Minibinder substitutions against 5-carboxymethyl-2-hydroxymuconate isomerase

Target, 5-carboxymethyl-2-hydroxymuconate isomerase from Actinomycetes: MPQITVEYSAELNEAFDRRAFALALHQTLSPLVSSDVAAFKTRFRQIEESVIGDGSPAAMIHVRVGLLSGRPVALKQEVGRVSIGLVREHLKPVEGLPTQLTLEVHDLDREQYQKIVV

Starting minibinder, 93 residues: SEEREEKIRKAKKIIKVLDELIEKVEKIEDEEEVKKLFREFKEKYKEDVLFILKGKNNRSVMDVDPDKLSKLRTTLRLGVIRVILVMRLAELQ

A model of the two together, with the target as the first chain:
């Protein structure tokens, strides 16, 4: 049950095609992590203010991919490579605004995870 | 079993094909040429990949229309297929 959280700088609001990114991500990762597309949940949180490095103008996108525990490291590494590549594809460059793209993959506790569809 | 051994042999071959193909497509700028190479790979190896993945729920990895993918997404899909086969090979051995 992949749980995906994306934080992005407000300056990227028009440059970052979030819906297209999420749909592409779900479709591409589904066979890799053996989860139906319907199980993927991606949420976006706009960052109002950030300070990056030395404080020069910059933007960021950070992705957290939560997967149920027990998966091989090689699989999680590939999830990361795919996901960061798709972020890049769905981000239009913003002149004068260097943008850092980062991502991490973490485990969701398989024994405590709950899901109900109503 | 003879089926298991055939799956192992085919997986090893296709992983090597993918290694070479991925290296090649990373050097190609022309999106249409990358898509063409993926179509050729899919046409030649789809049935073997499906055979190797028989009974697994990740067989849908081959259900992609290369004409609807960007160069980047095509390249990423090749990598996904490779990793799925590597993991399957480890299970079979």
């Amino acid at each position: 049950m992949p749980q995906i959280t994306v934080e992005y700088s407000a300056e990227l609001n028009e440059a970052f095609d979030r819906r297209a990114f999420a749909l592409a991500l779900h479709q591409t990762l589904s066979p890799l992590v053996s989860s139906d597309v319907a199980a993927f949940k991606t949420r976006f949180r706009q960052i109002e203010e950030s300070v990056i490095g030395d404080g020069s103008p910059a933007a960021m996108i950070h992705v957290r991919v939560g997967l149920l525990s027990g998966r091989p490291v090689a699989l999680k590494q590939e999830v990361g490579r795919v996901s960061i590549g798709l972020v890049r594809e769905h981000l239009k460059p913003v002149e004068g605004l260097p943008t850092q793209l980062t991502l991490e993959v973490h485990d969701l506790d398989r024994e405590q995870y709950q899901k109900i569809v109503v | 079993s003879e089926e298991r051994e055939e799956k192992i042999r085919k997986a090893k071959k296709i992983i090597k094909v993918l290694d070479e193909l991925i290296e090649k497509v990373e050097k190609i700028e022309d999106e249409e040429e990358v898509k063409k190479l993926f179509r050729e790979f899919k046409e030649k190896y789809k049935e073997d990949v499906l055979f190797i993945l028989k009974g697994k729920n990740n067989r849908s990895v081959m259900d992609v229309d290369p004409d609807k993918l960007s160069k980047l997404r095509t390249t990423l899909r090749l990598g996904v297929i490779r990793v799925i086969l590597v993991m399957r090979l480890a299970e079979l051995q």

The site spans two mostly helical stretches of the target, A24 to D36 and P72 to E89. It combines nonpolar residues (P31, L32, L75, V82, L86) with polar and acidic ones (S34, S35, D36, E78, E89). The starting binder lays helix 4 across both stretches, while its helix 3 meets target P31 and S34.

All structures and binding outcomes here are computed predictions, not measurements. Each variant is built on and compared with the reference, meaning the best design so far.

1. With L76->I and V80->L, the binder is predicted to end up binding far worse. In the starting design, these helix 4 residues cover nonpolar surface: L76 rests on target V82 and L86, and V80 on target L32, with a backbone hydrogen bond to target E78. The variant cannot be placed reliably on the target, so its contacts cannot show which substitution is responsible. Neither is kept.

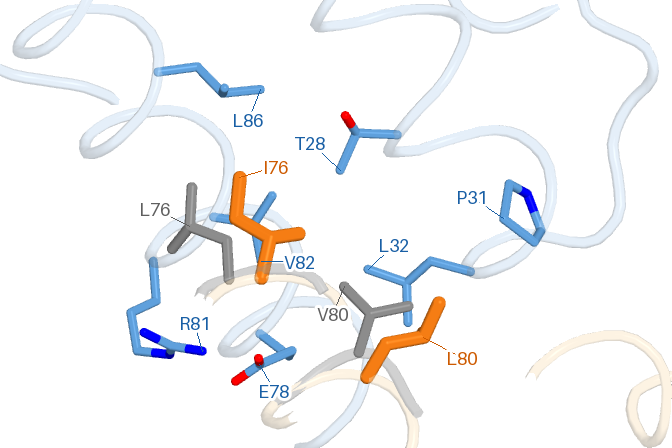
L76->I and V80->L near target L32, E78, V82 and L86, with old side chains gray, new ones orange and target residues blue. Throughout, dashed lines are the polar contacts of just the one model drawn; only those that persist from model to model count as bonds in the text.

2. Relative to the reference, N58->Q and L72->F make the predicted interaction stronger. On helix 4, F72 keeps the leucine's contacts with target G85 and E89 and also reaches L86. Glycine has no side chain, so target G85 plausibly leaves room for a ring. On helix 3, Q58 only grazes target P31, where N58 was packed. Binder N57 gains contact with target S35 and the S34 backbone, while binder S70 and V80 lose their hydrogen bonds to the target. Both substitutions are carried forward, their separate effects unknown.

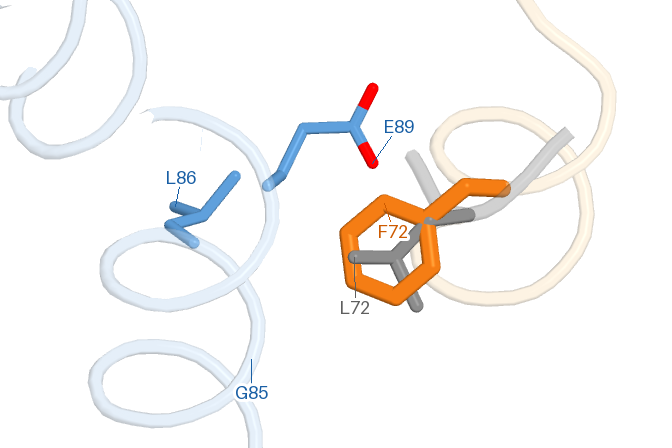
L72->F beside target G85, L86 and E89.

3. K54->P, T75->N and L76->I are flagged for a predicted affinity gain. Binder positions 54, in a loop, and 75, in helix 4, make no lasting target contact before or after. I76 covers target V82 and L86 as leucine did, and binder Q58 gains a hydrogen bond to target S34. These contacts do not reveal which substitution helps, but the tolerance of I76 here casts suspicion on V80->L in variant 1. All three enter the reference.

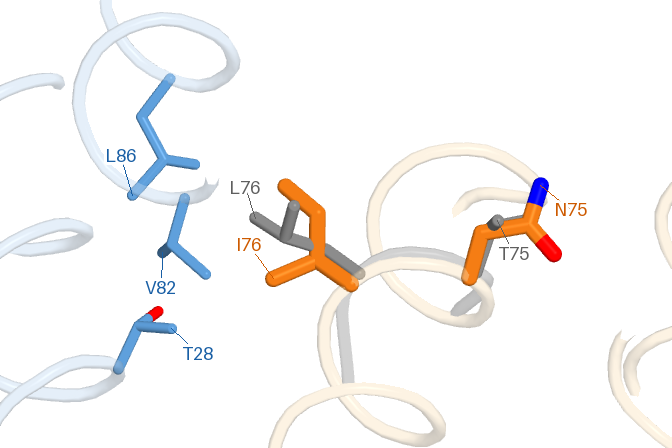
L76->I and T75->N with target T28, V82 and L86.

4. As a result of Q58->G, I76->L and V83->F, predicted affinity is neither gained nor lost. On helix 4, F83 adds target A74 and L75 to the valine's contacts with L32 and E78, and binder L76 adds target T28. Binder R73 and R77 form hydrogen bonds to target Q27. On helix 3, however, G58 gives up the bond to target S34, and N57 loses its packing on target S34 and S35. Gains on one helix may offset losses on the other. The reference stays.

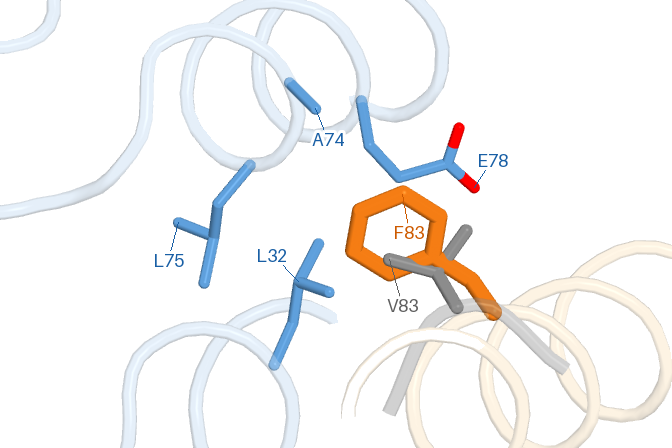
V83->F among target L32, A74, L75 and E78.

5. As for I84->S, the binder is expected to bind far worse. I84, on helix 4, lies against target P31 and L32, and with serine no dependable bound arrangement emerges. A small polar side chain probably leaves this hydrophobic patch uncovered. Isoleucine is retained.

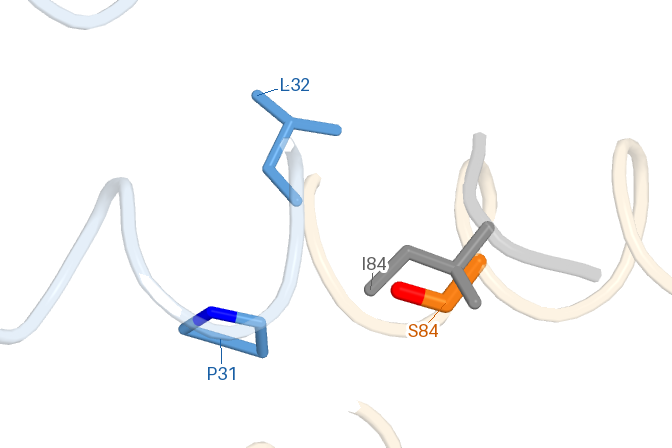
I84->S next to target P31 and L32.

6. Compared with the reference, N57->Y, V61->F and F72->S make the modelled interaction much weaker. On helix 3, Y57 reaches target D36 but loses the hydrogen bond to the target S34 backbone, and F61 stays on target P31. Binder S72 bonds to target E89 but leaves G85, which the ring covered. Lost packing at binder position 72 and crowding at 61 are both plausible causes. None is adopted.

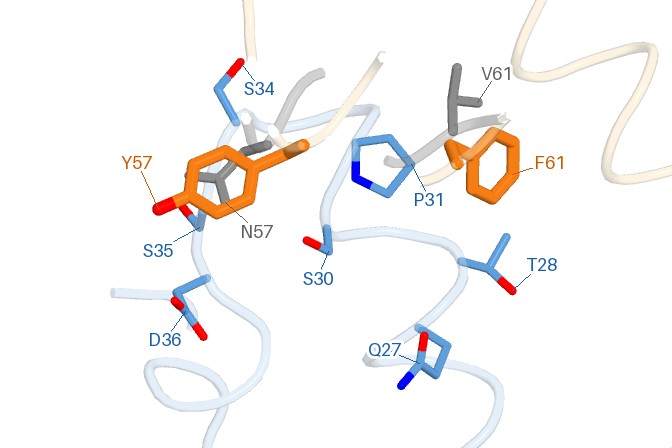
N57->Y and V61->F near target P31, S34, S35 and D36.

7. N57->Y and I76->L are flagged as leaving predicted affinity about the same. Binder Y57 still lies along target S34 and S35, and its hydrogen bond goes to target D36 in place of the S34 backbone. Binder L76 keeps target L86 but loses V82. Tyrosine thus appears acceptable, which points to the other two substitutions in variant 6. The reference is unchanged.

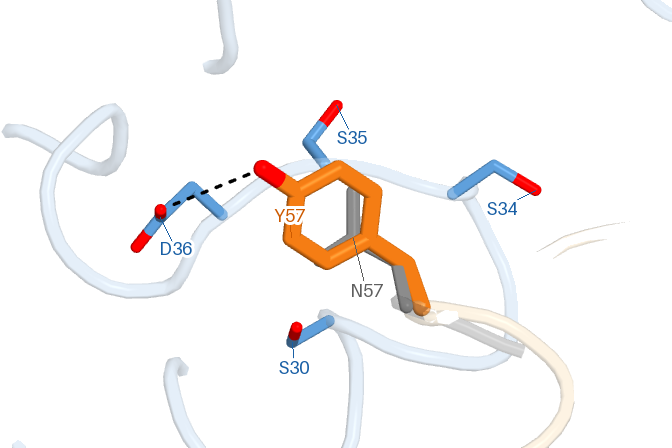
N57->Y alongside target S30, S34, S35 and D36.

8. As a result of N57->H, R73->L and I76->E, much of the predicted affinity is lost. Binder H57 bonds to target D36, as tyrosine did. On helix 4, L73 still touches target E89 but lacks the arginine's salt bridge to it and its contact with target L86. Binder E76 also leaves target L86 and sets a carboxylate against nonpolar V82. Both helix 4 substitutions look costly, though neither is isolated. All three are dropped.

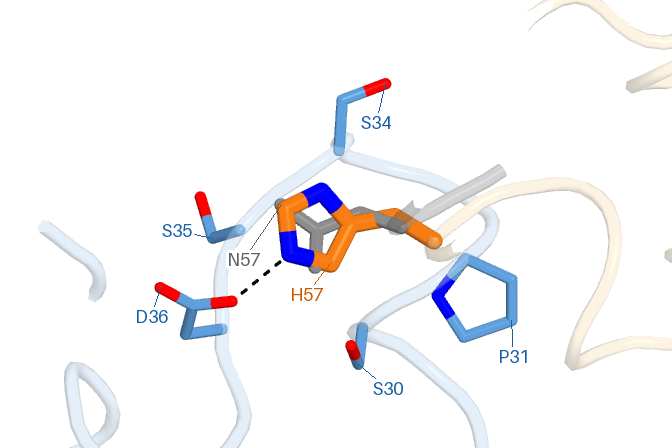
N57->H with target P31, S34, S35 and D36.

9. With V49->I, V61->A and R77->Q, the binder ends up with worse predicted binding. Position 49, in helix 2, has no sustained target contact, and position 77, in helix 4, only brushes the target with either side chain. Binder A61 still meets target P31, but binder V80 loses target L32. Alanine may offer the proline too little surface, though the other substitutions could contribute. The reference stands.

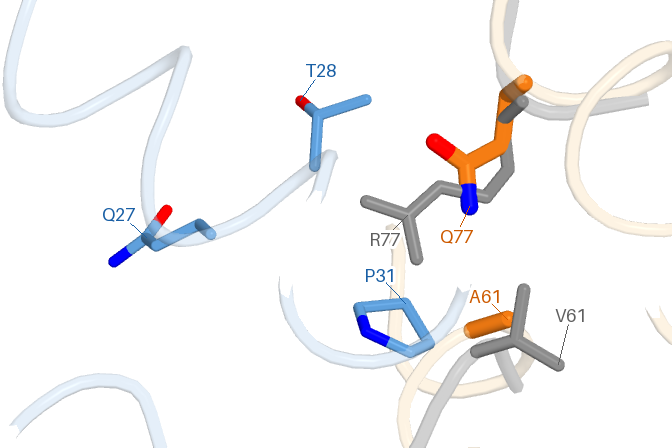
V61->A and R77->Q near target Q27, T28 and P31.

10. Relative to the reference, V61->W and R77->S make the computed interaction far weaker. Binder V61 sits on target P31, whereas R77 merely skims target Q27, T28 and P31. The variant yields no trustworthy complex to inspect. A bulky indole in a space that suits valine is the likelier cause, but this pair does not settle it. Neither is kept.

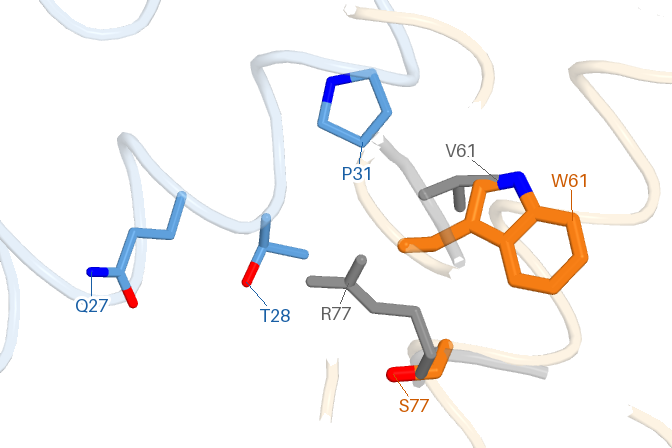
V61->W and R77->S beside target Q27, T28 and P31.

11. N57->S, R73->V and M87->N are flagged for a predicted affinity loss. Binder S57 still touches target S34 but loses the backbone hydrogen bond and target S35. Binder V73 gives up the salt bridge to target E89 and the contact with L86. Further along helix 4, N87 leaves target P72 and hardly reaches target L75. New contacts elsewhere, including a bond from binder S70 to target E89, apparently do not compensate. The variant is set aside.

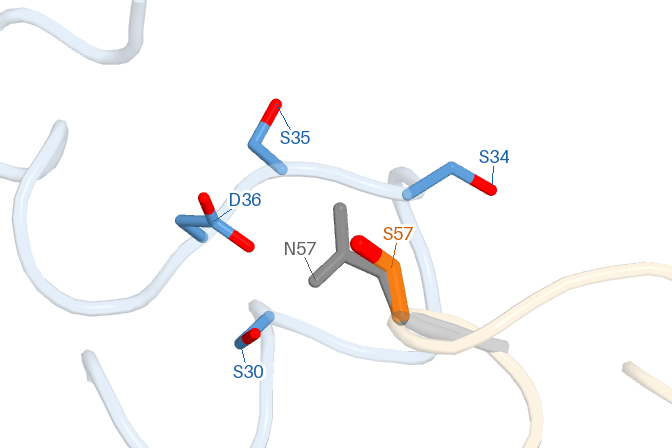
N57->S next to target S30, S34, S35 and D36.

12. Following V83->T, predicted affinity is essentially unchanged. Threonine is branched like valine and keeps its packing on target L32 and E78, adding a hydrogen bond to E78. That bond may only repay the cost of taking the hydroxyl out of water. The reference keeps valine.

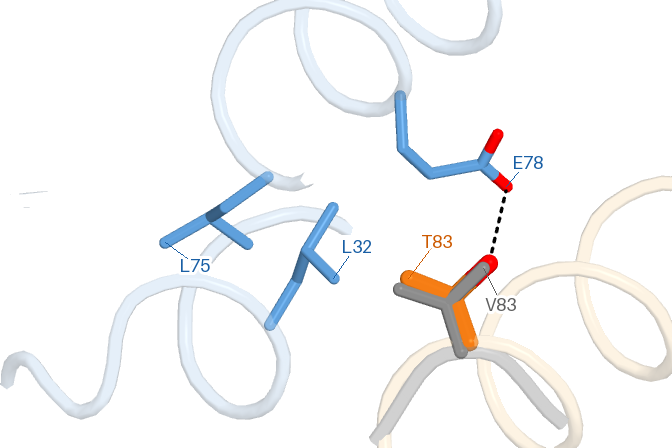
V83->T among target L32, L75 and E78.

13. As for V61->R and I84->K, the binder is predicted to bind far worse. Binder V61 and I84 both press on target P31, and I84 also covers target L32. The variant has no reliable placement, plausibly because long, charged side chains are expensive to bury against this nonpolar patch. Both substitutions are discarded.

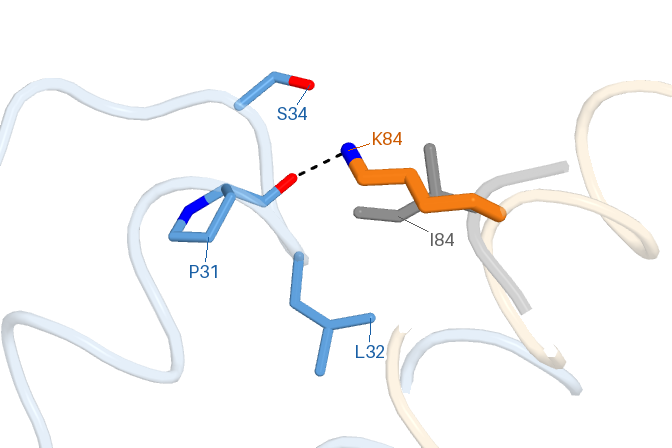
I84->K with target P31, L32 and S34.

14. Relative to the reference, M87->V strengthens the modelled interaction. The methionine touches target P72, while valine engages both P72 and target L75. A compact, branched hydrophobic group may fit this edge of the site better, and it has less flexibility to lose on binding. V87 is carried forward.

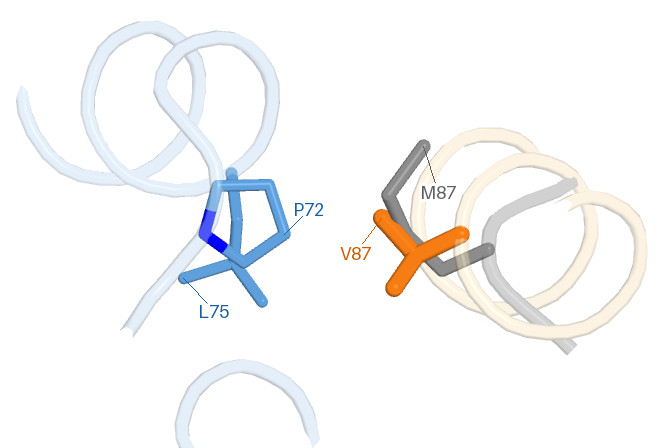
M87->V beside target P72 and L75.

15. V61->W is flagged for a large predicted affinity loss. Valine rests on target P31, but with tryptophan no credible bound structure is found. The substitution is damaging even without the R77->S of variant 10, probably because the ring is too large for helix 3 to settle against the target. V61 stays.

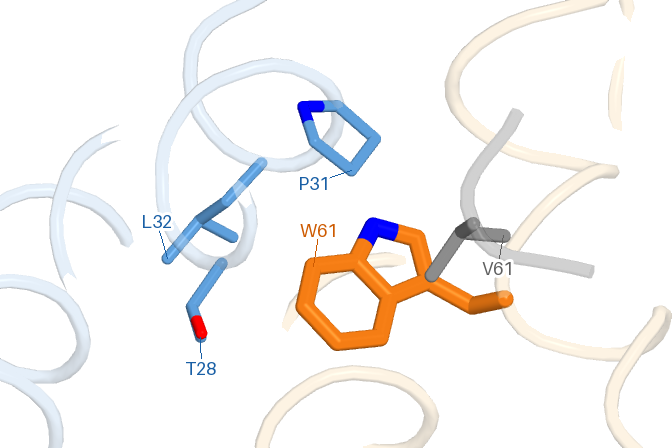
V61->W near target T28, P31 and L32.

16. As a result of K10->L, V83->T and R88->V, predicted affinity is gained. Binder positions 10, in helix 1, and 88, in helix 4, have no persistent target contact in either form, and T83 keeps the valine's contacts with target L32 and E78. Binder V80 regains its backbone hydrogen bond to target E78, while Q58 loses its bond to target S34. Since V83->T alone was neutral, the other two may act indirectly, but the contacts do not explain the gain. All three are kept.

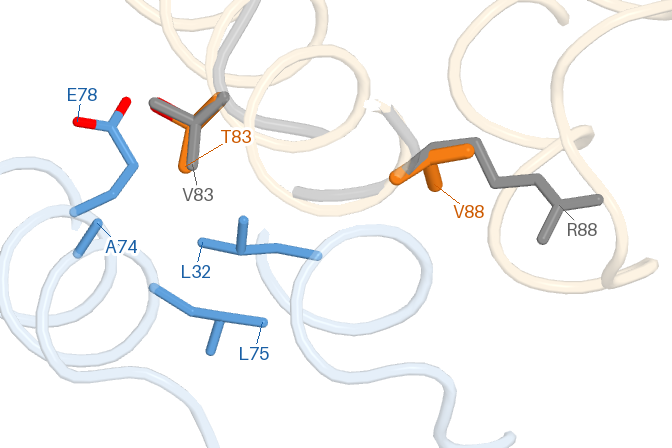
V83->T and R88->V with target L32, A74, L75 and E78.

Variant 16 is the best design overall, with a confidently modelled interface and far better predicted binding than the start. It carries K10->L, K54->P, N58->Q, L72->F, T75->N, L76->I, V83->T, M87->V and R88->V.

Final sequence: SEEREEKIRLAKKIIKVLDELIEKVEKIEDEEEVKKLFREFKEKYKEDVLFILPGKNQRSVMDVDPDKLSKFRTNIRLGVIRTILVVVLAELQ

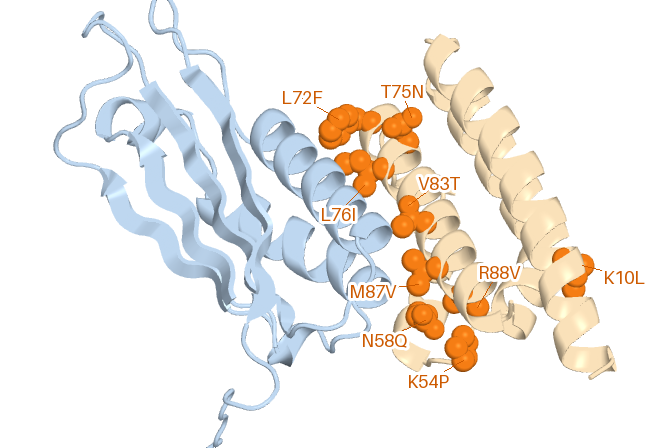
The whole final complex, with the target pale blue, the binder pale orange and side chains that differ from the start as orange spheres.

Against this target, the predictions favor a core of modestly sized, branched hydrophobic residues on the binder: V61 and I84 on target P31, V80 and I84 on target L32, I76 on target V82 and L86, and V87 on target L75. Single substitutions support the choices at binder positions 61, 84 and 87. Grouped substitutions suggest keeping an aromatic F72 over target G85 and a positive R73 paired with target E89.

Other binder positions appear more forgiving. Position 57 suits a hydrogen-bonding residue, asparagine or tyrosine, facing the target's S34 to D36 loop. Position 83 takes valine or threonine, and F83 and L76 are tolerated in the neutral combinations tried.

The predictions disfavor tryptophan at binder position 61 and serine at 84. With less certainty, they also argue against charges at 61, 76 or 84, alanine or phenylalanine at 61, serine at 72, leucine at 80, and giving up the R73 salt bridge.